# Side-chain replacements in a minibinder against a TolC family protein

The target was a TolC family protein from Gammaproteobacteria.

Target sequence: AYSSPAQDLNKRTRTTYAQLQTIRQNKDALANAIEAASIAFVYTRKEFDVGTKTTFDLLNTEQKLLDAQTQKTVNDQDEVVFVYQLLDQMGRLNNLVPMQTAQQVNNE

Starting binder: MSTLDVIAFIMGLTAEEKEILETSEAGREAIGEIIDAIDEAMDELRNNPDLTDEERQKLAAKLQKKVKKIVKKAKKKAKKE

Folding the sequences together gives this model.
Amino acid sequence: AYSSPAQDLNKRTRTTYAQLQTIRQNKDALANAIEAASIAFVYTRKEFDVGTKTTFDLLNTEQKLLDAQTQKTVNDQDEVVFVYQLLDQMGRLNNLVPMQTAQQVNNE
Amino acid sequence: MSTLDVIAFIMGLTAEEKEILETSEAGREAIGEIIDAIDEAMDELRNNPDLTDEERQKLAAKLQKKVKKIVKKAKKKAKKE
Repeated sequence: AYSSPAQDLNKRTRTTYAQLQTIRQNKDALANAIEAASIAFVYTRKEFDVGTKTTFDLLNTEQKLLDAQTQKTVNDQDEVVFVYQLLDQMGRLNNLVPMQTAQQVNNE
Repeated sequence: MSTLDVIAFIMGLTAEEKEILETSEAGREAIGEIIDAIDEAMDELRNNPDLTDEERQKLAAKLQKKVKKIVKKAKKKAKKE
């Protein structure tokens, strides 16, 4: 079916909006994953200090903490990317509406 | 979906804040200021392609703060009418 450039851009904008919603919904789960991994690292370090855990155990928990931190960093980076993508799409929609408007000056 | 819907979502505006922007003369002026602030942030991003992810994140947070201040001022102006 046919669609106008404005309709196509609106569809992509709605898609980007939904993607950003998902990214923002993931924030709490990722924060909880970091907290859990951090607690596990702290206790493994204590057990390492008293000789009940090995260097391998400590490095393994450290890697799991790093992985959780990386996931949050990637999610935060993605959030910024989609924020700017959505703002750019919104600016392009304004350019498809004629005139020098604050978006509601005329019958736009 | 309107431009204001997108702005409100991105910037975390409350329903009250969005209504002020939709329904008051001060809100209409504030929308222009918000768009200008967004344009400035987008220009900074375009002019500085080597910004780190942390720097881009700080720019987004700075933009949100600026938008919240603009809305707060508009709320005060709308109450005077």

All structures and binding effects described here were computed, not measured.

## 1. I38->N

Binder I38, in helix 3, rested against target L87. The way I see it, I38->N was a predicted loss for binding. The variant could not be docked convincingly, perhaps because a polar amide was a poor partner for leucine. The starting design remained the incumbent.

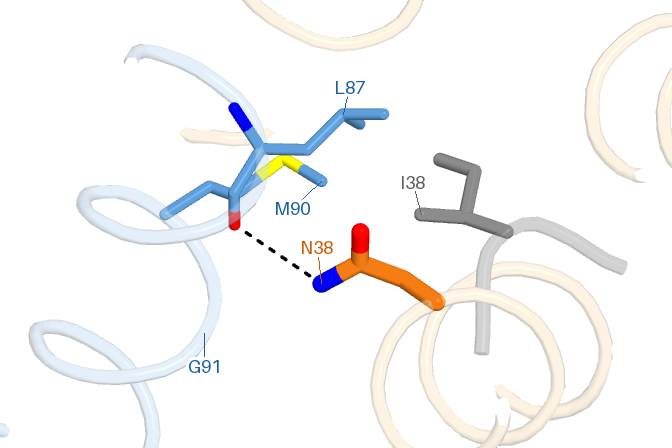
I38->N near target L87, M90 and G91, with the old side chain gray, the new one orange and target residues blue. Throughout, dashed lines are the polar contacts of just the one model drawn; the text counts only contacts that most of the models share.

## 2. I10->L

In helix 1, binder I10 lay against target V83, L86 and L87, with a backbone hydrogen bond to target R24. For the I10->L variant, the predicted affinity declined sharply, and it was dropped. No reliable binding mode emerged. Leucine is just as greasy but branches farther from the backbone, so shape probably mattered here.

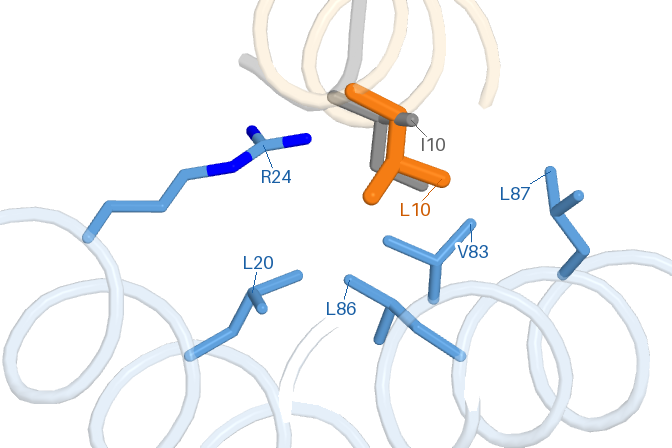
I10->L among target R24, V83, L86 and L87.

## 3. I10->V + A41->M

Binder I10 sat on target V83, L86 and L87, while A41, in helix 3, had no lasting target contact. Put simply, this pair made the modelled binder stick more tightly, and it became the incumbent.

V10 kept isoleucine's partners, and M41 reached target Y84, although binder M42 left target L87. Preserved beta-branching or extra coverage of the tyrosine could explain the gain, but neither replacement was tested alone.

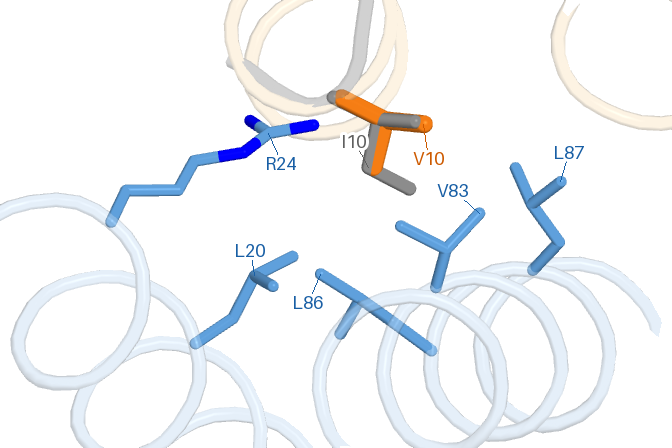
I10->V beside target R24, V83, L86 and L87.

## 4. L45->F

Binder L45, in helix 3, leaned on target Y84. I read L45->F as a predicted loss for binding, and the incumbent stayed. F45 still touched Y84, but binder A60 lost its backbone hydrogen bond to that tyrosine. The bulkier ring may have disturbed the local fit.

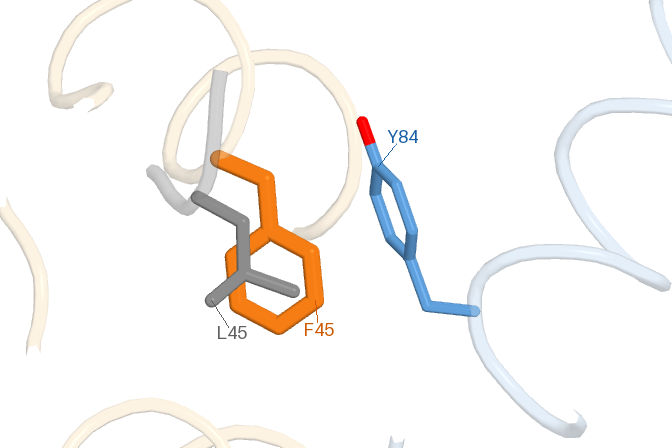
L45->F next to target Y84.

## 5. T3->K

Early in helix 1, binder T3 touched target M90 and hydrogen-bonded to target N94. For the T3->K variant, the computed affinity improved, making it the incumbent.

K3 lay along target M90, L93 and L96 and formed a backbone-to-backbone hydrogen bond with N95. Binder S2 also picked up target N95, V97 and P98. Lysine's long hydrocarbon stem probably helped seat this target loop against the binder.

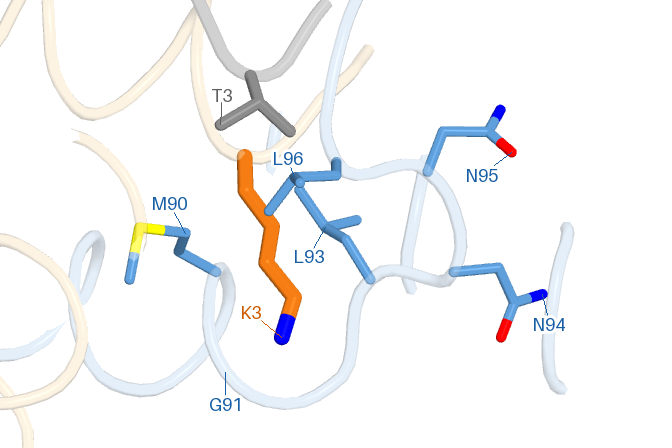
T3->K with target M90, L93, N94, N95 and L96.

## 6. L45->F

Binder L45 still contacted target Y84, now with K3 in place. Put simply, L45->F left the binder predicted to stick about as before, and it was not kept.

F45 met Y84, and binder A60 again lost its hydrogen bond. This time binder F9 gained packing against target R24, and binder M42 against target L87, which may have compensated.

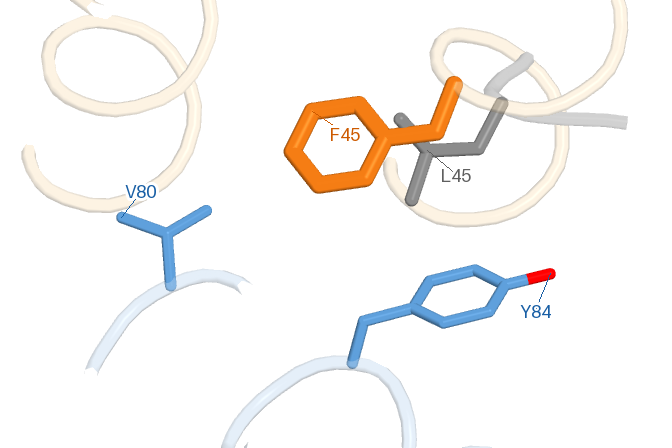
L45->F near target V80 and Y84.

## 7. F9->Y + R46->F

Binder F9, in helix 1, nestled among target Y17, L20, Q21 and L86, its backbone hydrogen-bonding to R24. Binder R46, in helix 3, formed a salt bridge with target D88. To my eye, the pair was a large predicted loss, and it was discarded.

The model found no dependable placement. Burying a hydroxyl, removing the salt bridge, or both could have been responsible.

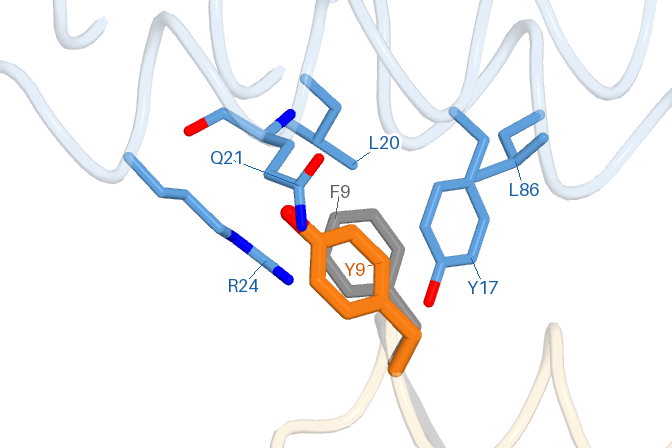
F9->Y overlaid on the earlier design's pose, with target Y17, L20, Q21, R24 and L86.

## 8. M42->E + R46->S

In helix 3, binder M42 touched target D88, and R46 paired with its charge. For this variant, the predicted affinity held roughly steady, so the incumbent stayed.

E42 put a like charge near D88 and S46 made no persistent contact, while binder K3 gained a hydrogen bond to the backbone of target G91. The salt bridge seemed dispensable, which pointed toward F9->Y as the problem in variant 7, without proving it.

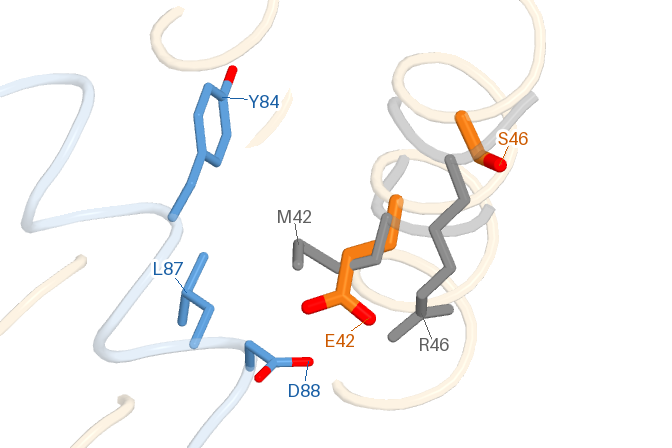
M42->E + R46->S near target Y84, L87 and D88.

## 9. F9->Q + I31->Y

Binder F9 occupied the site around target Y17, L20 and L86, and I31, in helix 3, touched target L96. Put simply, the pair was predicted to make the binder stick far less tightly, and it was set aside.

No trustworthy complex resulted. Glutamine may have been too polar for its site, or tyrosine too bulky beside L96.

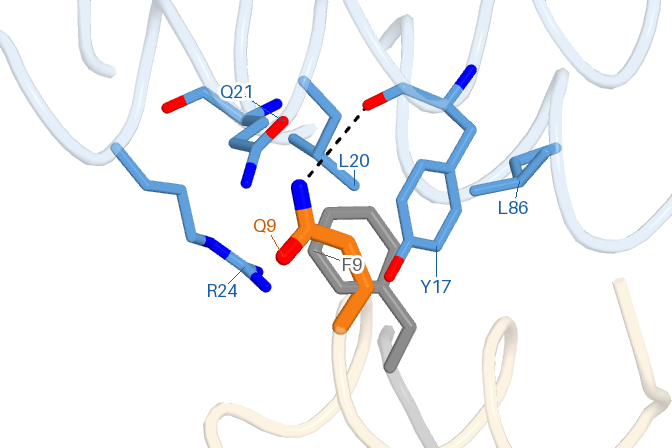
F9->Q among target Y17, L20, Q21 and L86.

## 10. V10->Y + I31->N

Binder V10 contacted target V83, L86 and L87, while I31 met target L96. The way I see it, this was a large predicted loss, leaving the incumbent in place.

The binder's position was uncertain. A site that had rejected leucine probably could not fit tyrosine, though the polar N31 may have shared the blame.

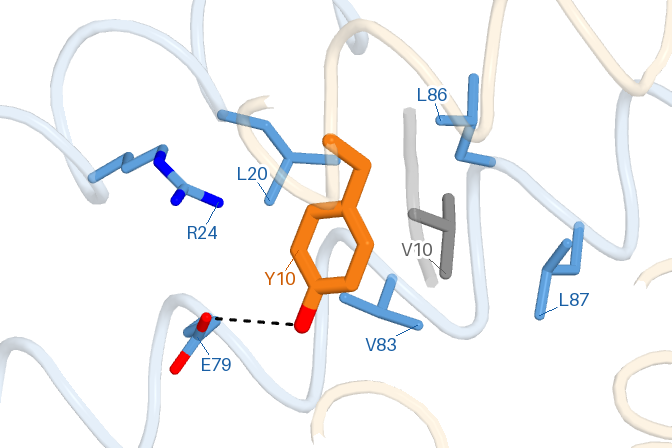
V10->Y beside target R24, V83, L86 and L87.

## 11. I31->L + L45->N

Binder I31 and L45 rested on target L96 and Y84, respectively. For this variant, the modelled affinity improved, and it took over as the incumbent.

Both new residues kept those partners. Binder M1 gained a backbone hydrogen bond to target N10, binder E22 reached target V97, and binder M42 met Y84. Subtle repacking may have helped, but I could not credit either replacement alone. Binder A60 lost its hydrogen bond here too, so that bond was apparently not essential.

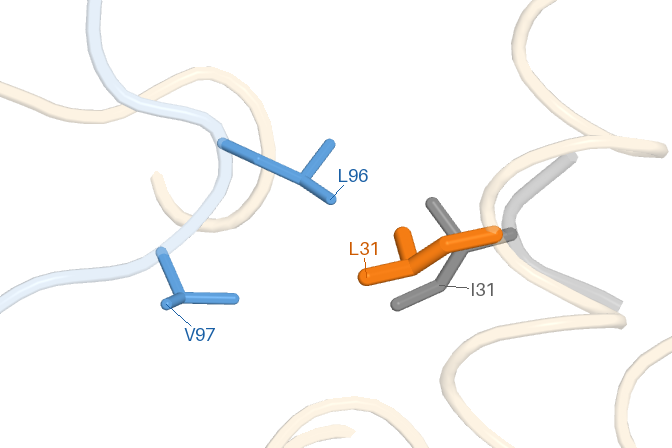
I31->L near target L96 and V97.

## 12. F9->K

The ring of binder F9 touched target Y17, L20, Q21 and L86. Put simply, F9->K made the modelled binder stick much less tightly, and it was rejected.

K9 kept Y17, Q21 and the backbone bond to R24, but lost both leucines. The binder shifted, and its M1 and S2 lost their links to target N10, N95 and V97. This lone replacement suggested that the nonpolar ring anchored helix 1.

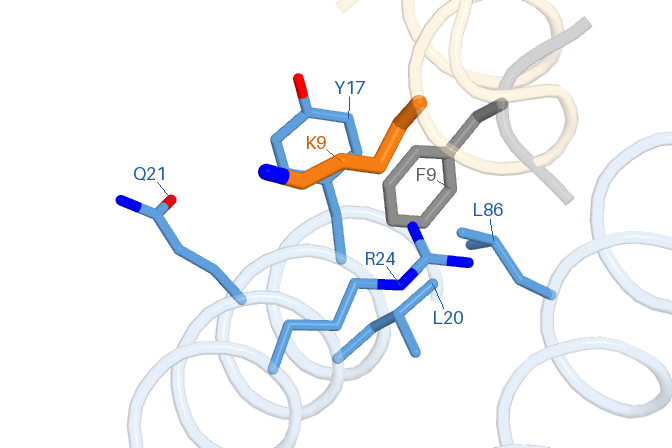
F9->K with target Y17, L20, Q21, R24 and L86.

## 13. M41->L

Binder M41 lay against target Y84. I would call M41->L a non-event for predicted binding, and methionine stayed. L41 made the same contact, so either medium-sized hydrophobic side chain seemed adequate.

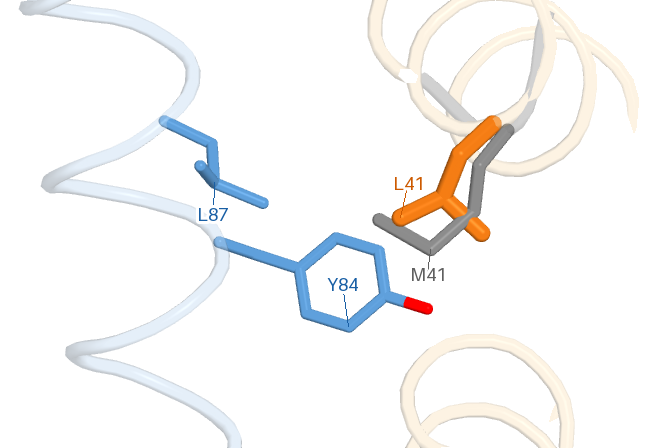
M41->L beside target Y84 and L87.

## 14. V6->Q + N45->L

Binder V6, in helix 1, sat against target L86 and M90, and N45 touched target Y84. For this variant, the computed affinity fell steeply, and the incumbent stood.

The docking was inconclusive. Earlier incumbents had carried L45, so I suspected the longer, polar Q6 on a hydrophobic patch.

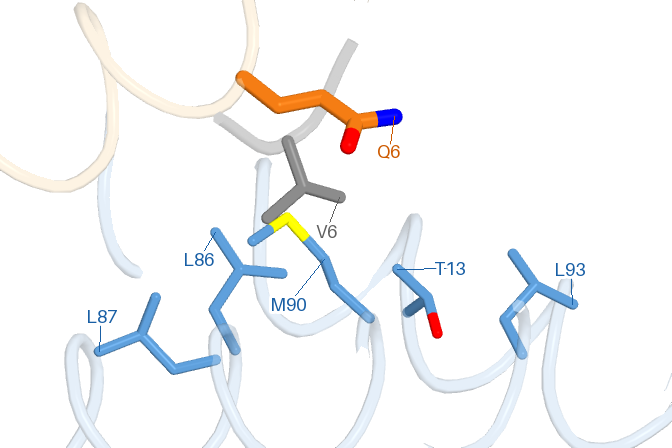
V6->Q near target L86, L87, M90 and L93.

## 15. F9->E + I35->F

Binder F9 covered target Y17, L20, Q21 and L86, whereas I35, in helix 3, only grazed target L96. Put simply, the pair was expected to make the binder stick far less tightly, and it went no further.

Like lysine, E9 lost L20 and L86, while F35 just brushed target M90. The binder shifted, gaining contacts with target T13 and N94 but losing those of M1 and S2 with target N10, N95 and V97. The missing ring at position 9 was the likelier cause.

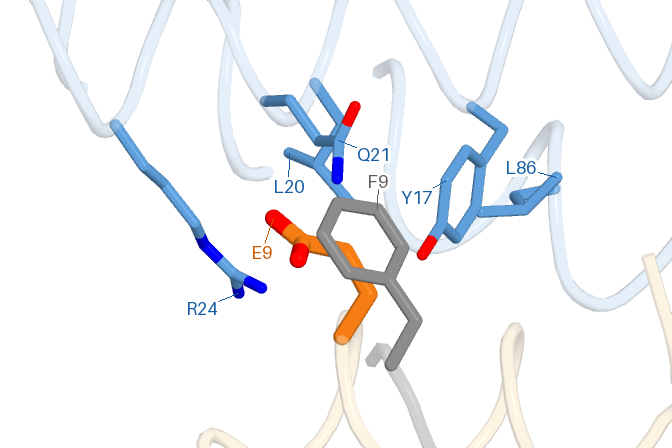
F9->E among target Y17, L20, Q21, R24 and L86.

## 16. I7->P + E22->R

Binder I7, in helix 1, contacted target M90, and E22, in helix 2, contacted target V97. As I see it, this was a large predicted loss, and neither replacement was retained.

The binder adopted a different pose, with P7 off the target and R22 skimming target Y84. Proline may have distorted helix 1, although the charge reversal could also have contributed.

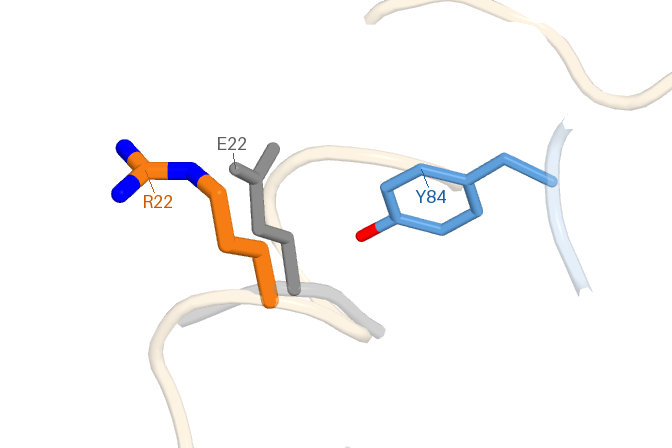
E22->R near target Y84, with the old binder overlaid on the new pose.

## 17. D5->G + V6->M

In helix 1, binder D5 lightly touched target Y17 and P98, and V6 met target L86 and M90. For this variant, the predicted affinity dropped sharply, so the incumbent remained.

G5 made no stable contact, while M6 added target Y17. The binder shifted, and its M1 and S2 lost target N10, R14 and N95. Methionine may have crowded the site, or glycine may have loosened the helix.

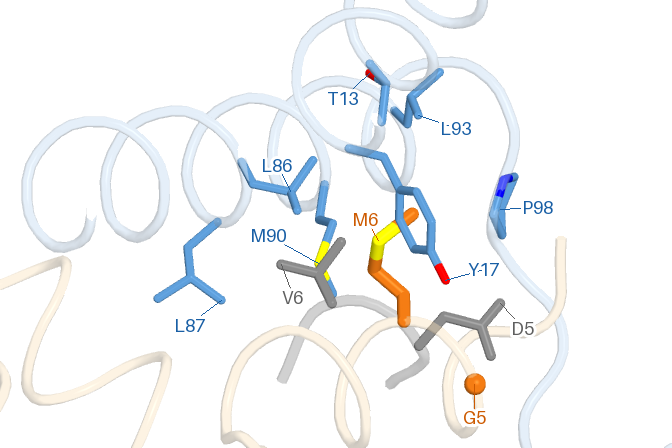
D5->G + V6->M near target Y17, L86, M90 and P98.

## What this target wants

The best design was variant 11, carrying T3->K + I10->V + I31->L + A41->M + L45->N. It had a confidently modelled interface and was predicted to bind far better than the start.

Final binder: MSKLDVIAFVMGLTAEEKEILETSEAGREALGEIIDAIDEMMDENRNNPDLTDEERQKLAAKLQKKVKKIVKKAKKKAKKE

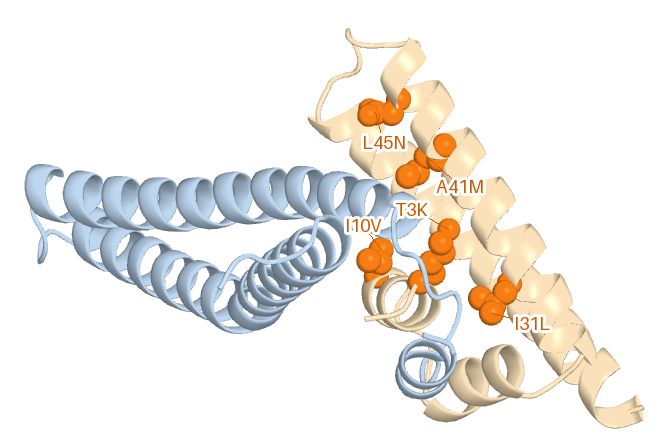
The final complex, with the target pale blue, the binder pale orange and side chains that differ from the start as orange spheres.

The predictions favored a closely fitted hydrophobic face on binder helix 1. That meant phenylalanine at 9 against target Y17, L20 and L86, a beta-branched valine or isoleucine at 10 against target V83, L86 and L87, and probably V6 and I7 against target M90. Lysine at binder position 3 was favored for engaging the target's L93–P98 loop.

In helix 3, they favored isoleucine at 38 against target L87 and aliphatic residues at 31 and 41, facing target L96 and Y84. Position 45 accepted leucine or asparagine but gained nothing from phenylalanine, and the salt bridge to target D88 looked optional.

The clearest things to avoid were lysine at binder position 9, leucine at 10 and asparagine at 38. Paired replacements also argued, less directly, against other polar residues at 9, longer side chains at 6, tyrosine at 10, and proline or glycine within helix 1.